# Nanobody substitutions against a Rhizobium CopC domain

A lone arginine, long and positively charged, sits on a loop of the target, a CopC domain-containing protein from Rhizobium. The binder is a nanobody with three variable loops, CDR1 to CDR3, on a supporting framework. The structures here are predicted, and every verdict on binding is computed from them, not measured.

Target sequence: MKSAAPADKSTVTGSPSELDLTFTESLNLKFSGVKLTGPDKTAVKLGDPGLTRNDKVLIVPVSSPLGSGTYTVEWHVLSTDGHKTNGSYTFTVKP

Starting nanobody: EVQLVESGGGVVQPGGSLRLSCVASRILVRDNVMAWYRQTPGNQRDWLATIWLEGRISYADSVKGRFTVSRDNAKNTVYLQMNSLRPEDTALYYCRDKEYQYWGQGTLVTVSS

Predicted complex (target, then binder):
């Protein structure tokens, strides 16, 4: 993963509208995804994901506003050339 | 530079309908991921809907079943059809180009009796 918005270990004021994950290679959406875990360790429902920018940016809409706290993003992607990668990062929402 | 112009806002009674338009210049709506947002004073913009390149549409839970997105590639325009409007839908409505991350200036929708 090249970068994310919200960025790893960042703090944002108010709920983000989406999670944007930027990669160096084009992705296969069918085999790529994101899980979001809230500060209470429960799964957060997200909207249906999609791709932009030559399929290198995975966009995951935040379908309902996030409350305050630290969130964990777990991602897994399959690039169109067949490479699988995964990782995790965090961000914090302040009111 | 990309320009997005929203229009079609106004005052409407609860239960009413409005259709918003977003006219794009210097980009083609058919080649871009386009989205609708709204904002109330003092709050962040809330995502409402996205139309993806392949034509698939995603909706936020709060508007699913009431709002419909469409596009007209010949007019380079994206529409937001809003039905069964409620007072809580009162907001400034924006469209956004997700490929280049441009915003429009917004159109105001007021739902009150």
């Amino acid at each position: 993963m090249k970068s994310a918005a919200p960025a790893d270990k960042s703090t944002v004021t108010g709920s983000p509208s989406e999670l944007d994950l930027t990669f160096t290679e084009s992705l296969n959406l069918k085999f790529s995804g994101v899980k979001l875990t809230g500060p209470d360790k429960t799964a957060v429902k997200l909207g249906d994901p999609g791709l932009t920018r030559n399929d290198k940016v995975l966009i995951v809409p935040v379908s309902s506003p996030l409350g305050s706290g630290t969130y964990t993003v777990e991602w897994h992607v399959l690039s169109t050339d067949g490479h699988k990668t995964n990782g995790s990062y965090t961000f914090t929402v302040k009111p | 530079e990309v320009q997005l112009v929203e229009s079609g806002g106004g005052v409407v009674q609860p239960g009413g309908s409005l259709r918003l338009s977003c006219v794009a210049s210097r980009i083609l709506v058919r080649d871009n991921v386009m989205a609708w947002y709204r904002q109330t004073p003092g709050n962040q913009r809330d995502w409402l809907a996205t139309i993806w390149l392949e034509g698939r549409i995603s909706y936020a839970d709060s508007v699913k079943g009431r709002f419909t997105v469409s596009r007209d590639n010949a007019k380079n325009t994206v529409y937001l059809q809003m039905n069964s409007l409620r007072p809580e839908d009162t907001a400034l409505y924006y469209c956004r180009d997700k490929e280049y991350q441009y915003w429009g200036q917004g159109t105001l929708v007021t739902v009150s009796s």

Numbering is sequential along each chain, not by an antibody scheme. Each trial alters the parent sequence, meaning the best design so far. The first parent is the starting nanobody, which has no reliable pose on the target, so its contacts are unknown.

## S58D

Q: S58D puts an acid in place of the binder's Ser58, in CDR2. Is the variant predicted to be a stronger or a weaker binder than the parent sequence?

A: A weaker one. Neither has a trustworthy pose, so the comparison is tentative and no contact explains it.

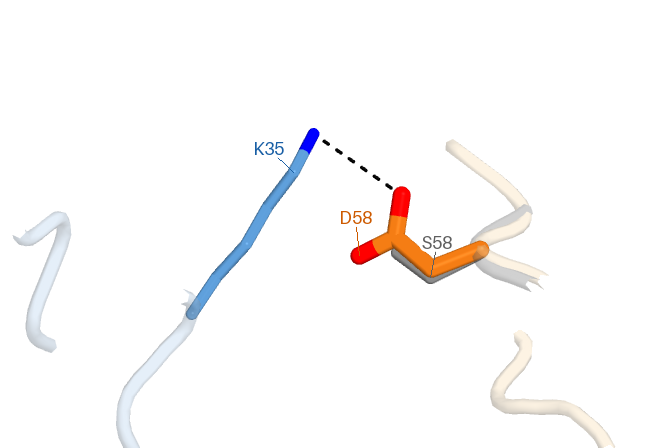
S58D near the target's Lys35, with the old binder overlaid on the new pose; close-ups show old side chains gray, new ones orange and target residues blue. Only one of the repeated predictions is pictured each time, with dashes for its possible hydrogen bonds; the text follows the consensus of the predictions, so the two can differ.

## S58Q+Y100F

Q: The binder's Ser58 becomes a longer glutamine, and Tyr100 in CDR3 loses its hydroxyl. Is this variant predicted to bind more tightly?

A: No, less tightly. Its placement remains uncertain, and the two effects cannot be separated.

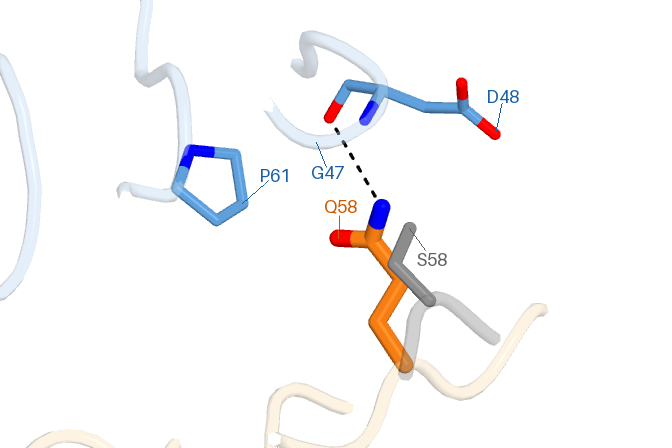
S58Q with the target's Gly47, Asp48 and Pro61.

## R56E

Q: R56E reverses the charge of the binder's Arg56, in CDR2. May I ask whether it reduces the predicted hold on the target?

A: Yes, the hold is reduced. No dependable interface emerges to show why.

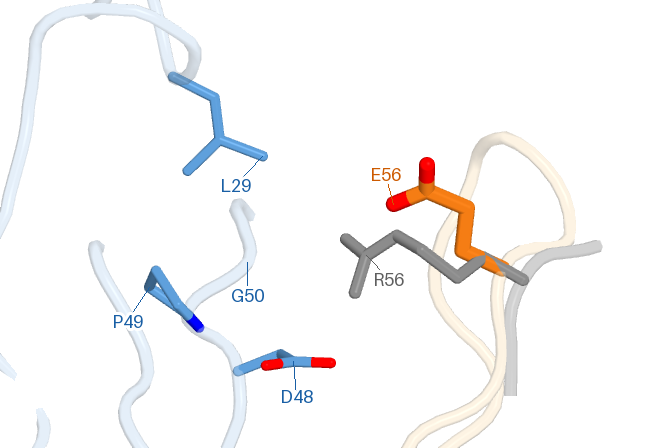
R56E with the target's Leu29, Asp48, Pro49 and Gly50.

## W52Y+S58T

Q: In the binder's CDR2, Trp52 becomes a smaller aromatic residue and Ser58 gains a methyl group. How would you characterise the predicted outcome?

A: Impaired binding. The pose stays unresolved, and either substitution could be responsible.

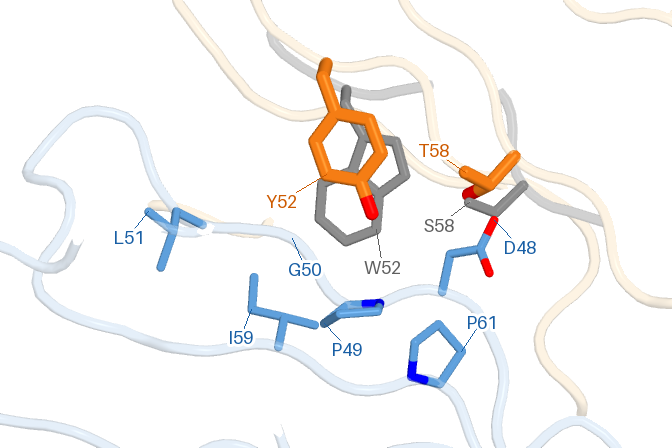
W52Y+S58T with the target's Asp48 to Leu51, Ile59 and Pro61.

## R56S

Q: R56S trades the binder's Arg56 for a short, neutral serine. Does the prediction describe a stronger binder or a weaker one?

A: A weaker one, again without a reliable pose. Since removing and reversing the charge both fare worse, arginine's charge or reach may be useful here.

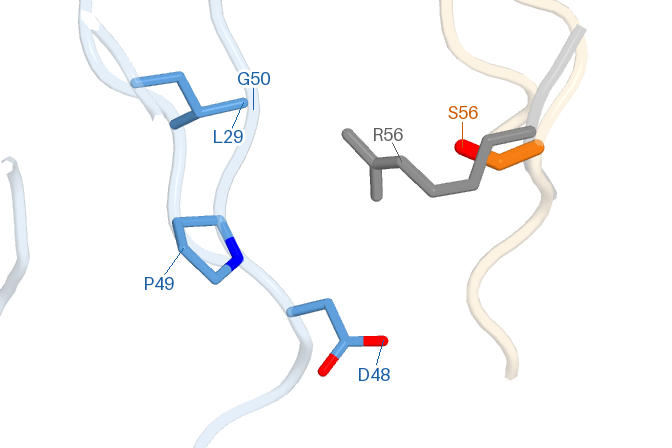
R56S with the target's Leu29, Asp48, Pro49 and Gly50.

## V33G

Q: V33G removes the side chain of the binder's Val33, in CDR1. Is tighter binding expected?

A: No, looser binding. Glycine offers less packing surface and a more flexible backbone, but with the pose unsettled these are only possible causes.

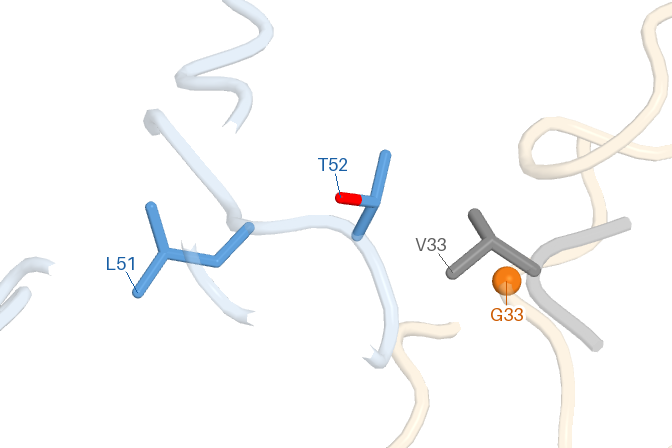
V33G with the target's Leu51 and Thr52.

## V33S+E99S

Q: Serine replaces both the binder's hydrophobic Val33 and its acidic Glu99, in CDR3. Does that reduce the modelled hold?

A: Yes, it does. The variant cannot be placed with confidence, and neither substitution can be singled out.

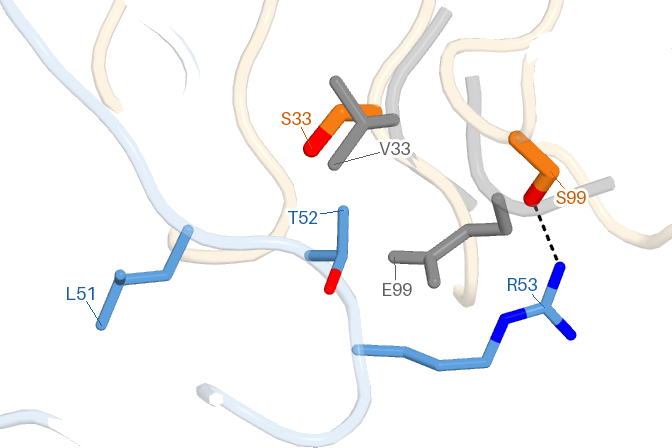
V33S+E99S with the target's Leu51, Thr52 and Arg53.

## E99T

Q: E99T swaps only the binder's Glu99, for a neutral, branched threonine. What is the computed outcome?

A: Impaired binding. An acid may be preferable here, though there is no credible pose to confirm it.

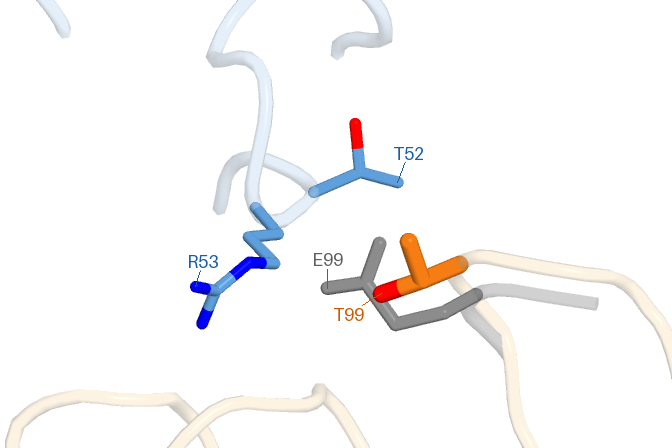
E99T with the target's Thr52 and Arg53.

## W52L+R56N

Q: The binder's Trp52 becomes leucine and Arg56 becomes asparagine, shrinking two large CDR2 side chains. Is the predicted binder stronger or weaker?

A: Weaker. Its position on the target is still in doubt, so the cause is unknown. The starting nanobody remains the parent sequence.

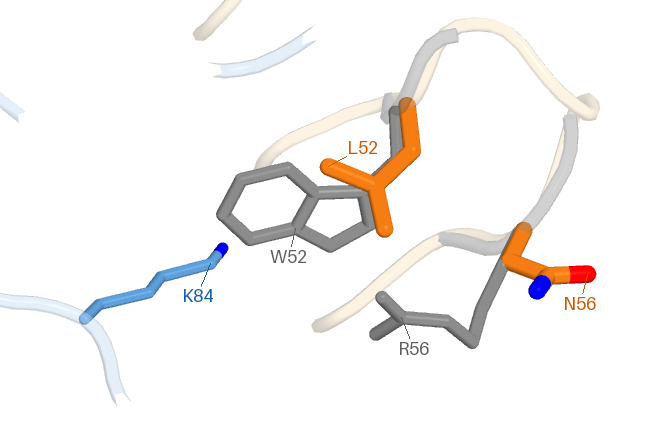
W52L+R56N near the target's Lys84, with the old binder overlaid on the new pose.

## D31E+K98L

Q: The binder's Asp31, in CDR1, lengthens to glutamate, and Lys98, in CDR3, becomes hydrophobic leucine. Is this variant predicted to bind more tightly?

A: Yes, far more tightly, and a confident pose appears. Leu98 forms a backbone hydrogen bond with the target's Arg53, while Glu31 makes no consistent contact.

A backbone bond does not require leucine, so any benefit from that side chain may lie in removing a positive charge near Arg53 or in being easier to bury. Neither substitution is tested alone, and both enter the parent sequence.

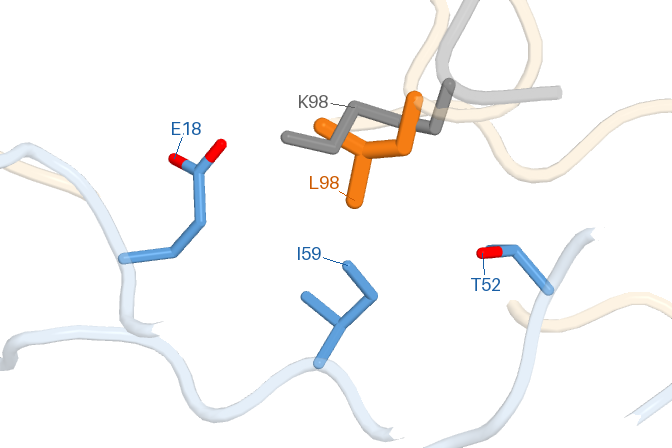
K98L with the target's Glu18, Thr52 and Ile59.

## L98I

Q: The binder's Leu98 has that backbone bond with the target's Arg53, and L98I moves its side-chain branch closer to the main chain. Does this reduce the predicted hold?

A: No, the hold becomes firmer. In place of that bond, Ile98 packs against the target's strand residues Glu18 and Ile59. The binder's Tyr37 and Ser58 gain hydrogen bonds to the target backbone at Ser17 and Asp48 respectively. Its Trp52 gains contact with the target's Pro61, while its Trp47 loses contact with the target's Ser63.

Leucine and isoleucine are isomers, so the likely explanation is shape: isoleucine seems to fit the strands better and reseat the binder. L98I is carried forward.

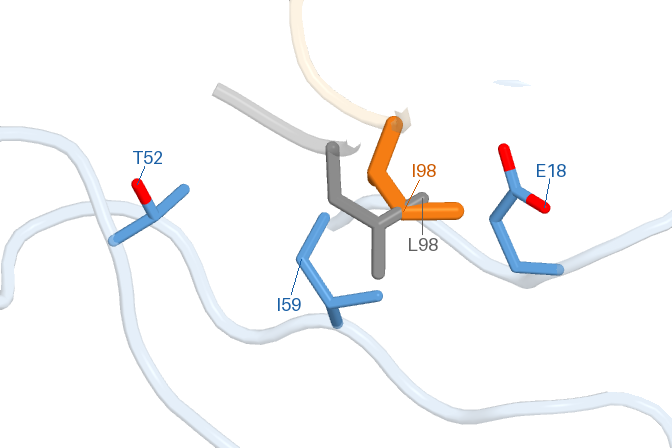
L98I with the target's Glu18, Thr52 and Ile59.

## W52I

Q: The binder's Trp52 lies against the target's Pro49, Gly50, Ile59 and Pro61. How would you characterise the predicted effect of W52I?

A: Severely impaired binding, with no reliable pose left. Isoleucine is hydrophobic too, but probably cannot span both loop and strand as tryptophan's flat double ring does. The parent sequence keeps Trp52.

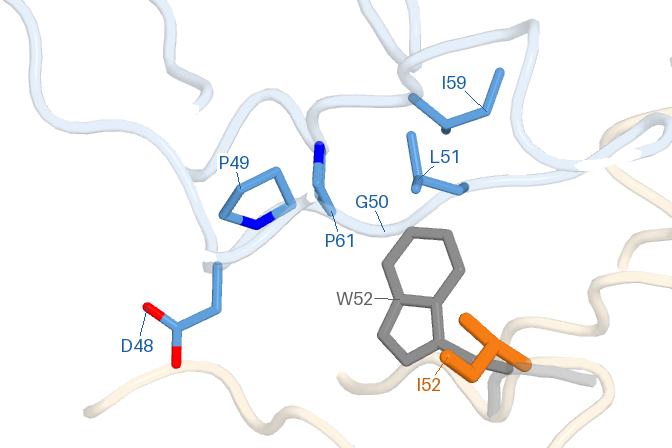
W52I overlaid on the parent's pose, with the target's Asp48 to Leu51, Ile59 and Pro61.

## E99D+Y100T

Q: The binder's Glu99 only grazes the target's Arg53, and its Tyr100 has no lasting contact. With both shortened, to aspartate and threonine, is the predicted binder stronger or weaker?

A: Stronger. Asp99 packs against Arg53 and hydrogen-bonds to its backbone, while Thr100 makes no consistent contact. Arg53 also gains hydrogen bonds with the binder's Asn32 and the backbone of its Glu31. Elsewhere, the binder's Gln44 trades contacts with the target's Ser15 and Pro65 for packing on Gly14, and its Tyr37 loses the bond to the target's Ser17 backbone.

The shorter acid may let CDR3 and CDR1 close around Arg53, although Y100T could contribute indirectly. Both substitutions join the parent sequence.

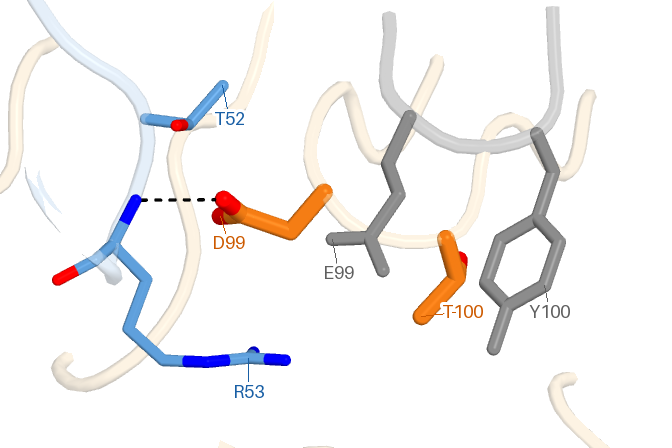
E99D+Y100T with the target's Thr52 and Arg53.

## E31R+R96S

Q: The binder's Glu31 hydrogen-bonds through its backbone to the target's Arg53, and its Arg96, in CDR3, forms a salt bridge with the target's Glu18. With arginine at 31 and serine at 96, is tighter binding predicted?

A: No, much looser binding, and the pose becomes unreliable. Serine cannot make the salt bridge, and a new positive charge might repel Arg53. Either could account for the loss, and neither substitution is kept.

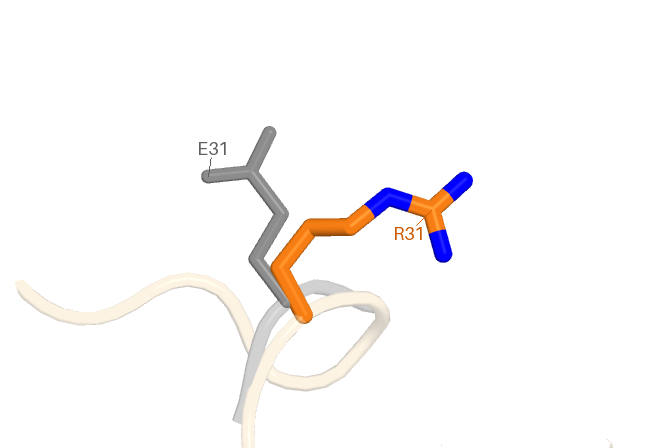
E31R overlaid on the parent's pose, with no target residue near enough to draw.

## W52F

Q: The binder's Trp52 now rests on the target's Pro49, Gly50, Leu51 and Ile59. Would you say W52F, which leaves a single aromatic ring, reduces the modelled hold?

A: Yes, sharply, and the binder can no longer be confidently placed. Neither an aromatic nor an aliphatic substitute preserves the pose, which suggests that tryptophan's full size and shape matter. The earlier tyrosine and leucine variants agree, though each carries a second substitution.

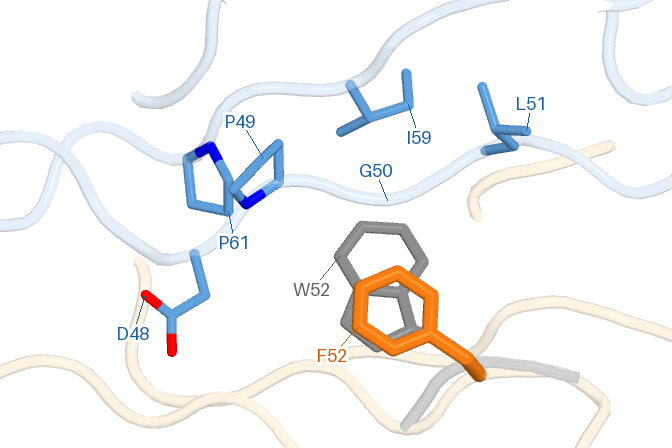
W52F overlaid on the parent's pose, with the target's Asp48 to Leu51, Ile59 and Pro61.

## R56Y+S58A

Q: The binder's Arg56 and Ser58 hydrogen-bond to the target backbone at Pro49 and Asp48 respectively. What is the computed outcome of making them tyrosine and alanine?

A: Greatly impaired binding, with no dependable pose. Alanine lacks serine's hydroxyl, and tyrosine lacks arginine's charge and flexible reach, so both bonds to this loop are plausibly lost. Their separate importance is unknown, and the parent sequence stands.

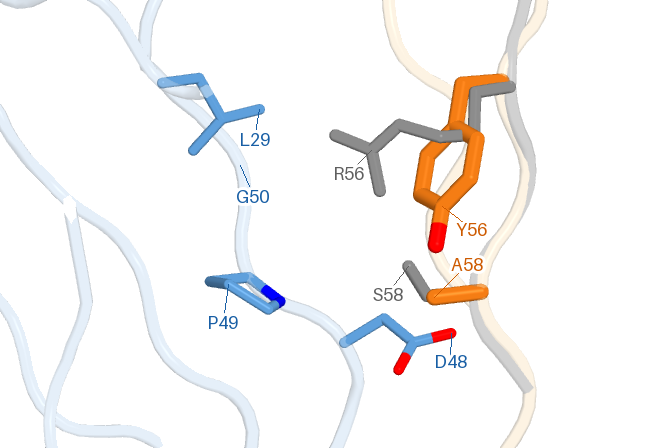
R56Y+S58A overlaid on the parent's pose, with the target's Leu29, Asp48, Pro49 and Gly50.

## N32Y+V33H

Q: In CDR1, the binder's Asn32 hydrogen-bonds to the target's Arg53, and its Val33 sits against the target's Thr52. With tyrosine and histidine in their places, is the predicted binder stronger or weaker?

A: Far weaker, and its placement becomes uncertain. The two rings may crowd the target loop or displace the bond to Arg53. Glycine and serine variants at 33 also fare worse, so valine's compact hydrophobic shape may be what suits that spot. Neither substitution is kept.

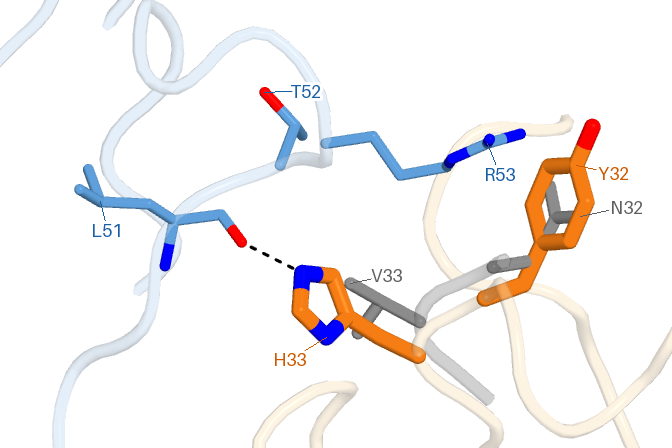
N32Y+V33H with the target's Leu51, Thr52 and Arg53.

## What this target wants from a binder

The best design is the starting nanobody with D31E+K98I+E99D+Y100T. It has a confidently modelled interface and is predicted to bind far better than the start.

Final sequence: EVQLVESGGGVVQPGGSLRLSCVASRILVRENVMAWYRQTPGNQRDWLATIWLEGRISYADSVKGRFTVSRDNAKNTVYLQMNSLRPEDTALYYCRDIDTQYWGQGTLVTVSS

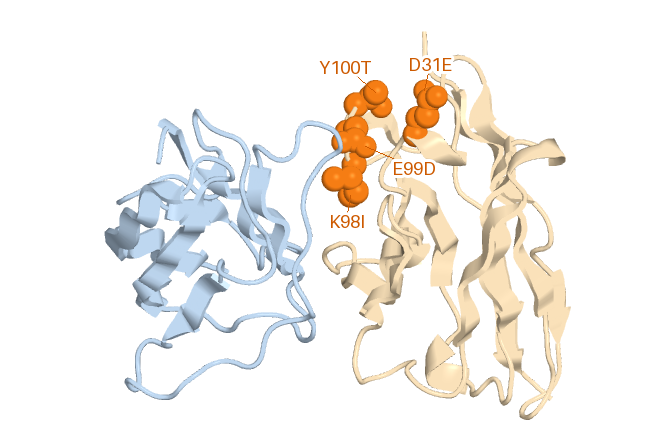
The final complex, with the target pale blue, the binder pale orange and side chains that differ from the start as orange spheres.

The predictions favor a binder that follows the target loop from Gly47 to Arg53. Around Arg53, they favor a short acid at binder position 99 and a small hydrogen-bonding residue at 32, supported by the binder's Leu53 and Glu31 backbone. Compact Val33 covers the target's Thr52.

The clearest preferences, each isolated by single substitutions, are tryptophan at binder position 52, spread over the target's Pro49 to Leu51 and Ile59, and isoleucine at 98, also against Ile59. Polar anchors surround this packing: the binder's Arg56 and Ser58 bond to the loop backbone, and its Arg96 pairs with the target's Glu18.

The framework also contributes, though no trial alters it. Its Tyr37 meets the target's Ser17 and Glu18, its Gln44 meets Gly14, and its Trp47 covers Gly47, Pro61 and Ser63. Its Asp61 forms a salt bridge with the target's Lys45 and a backbone hydrogen bond with Ser63.

The predictions disfavor shrinking the binder's Trp52 or replacing its Arg56, Ser58 or Val33. On the less direct evidence of paired substitutions, they also disfavor bulky rings at 32 and 33, positive charge at 31 or 98, and the loss of Arg96.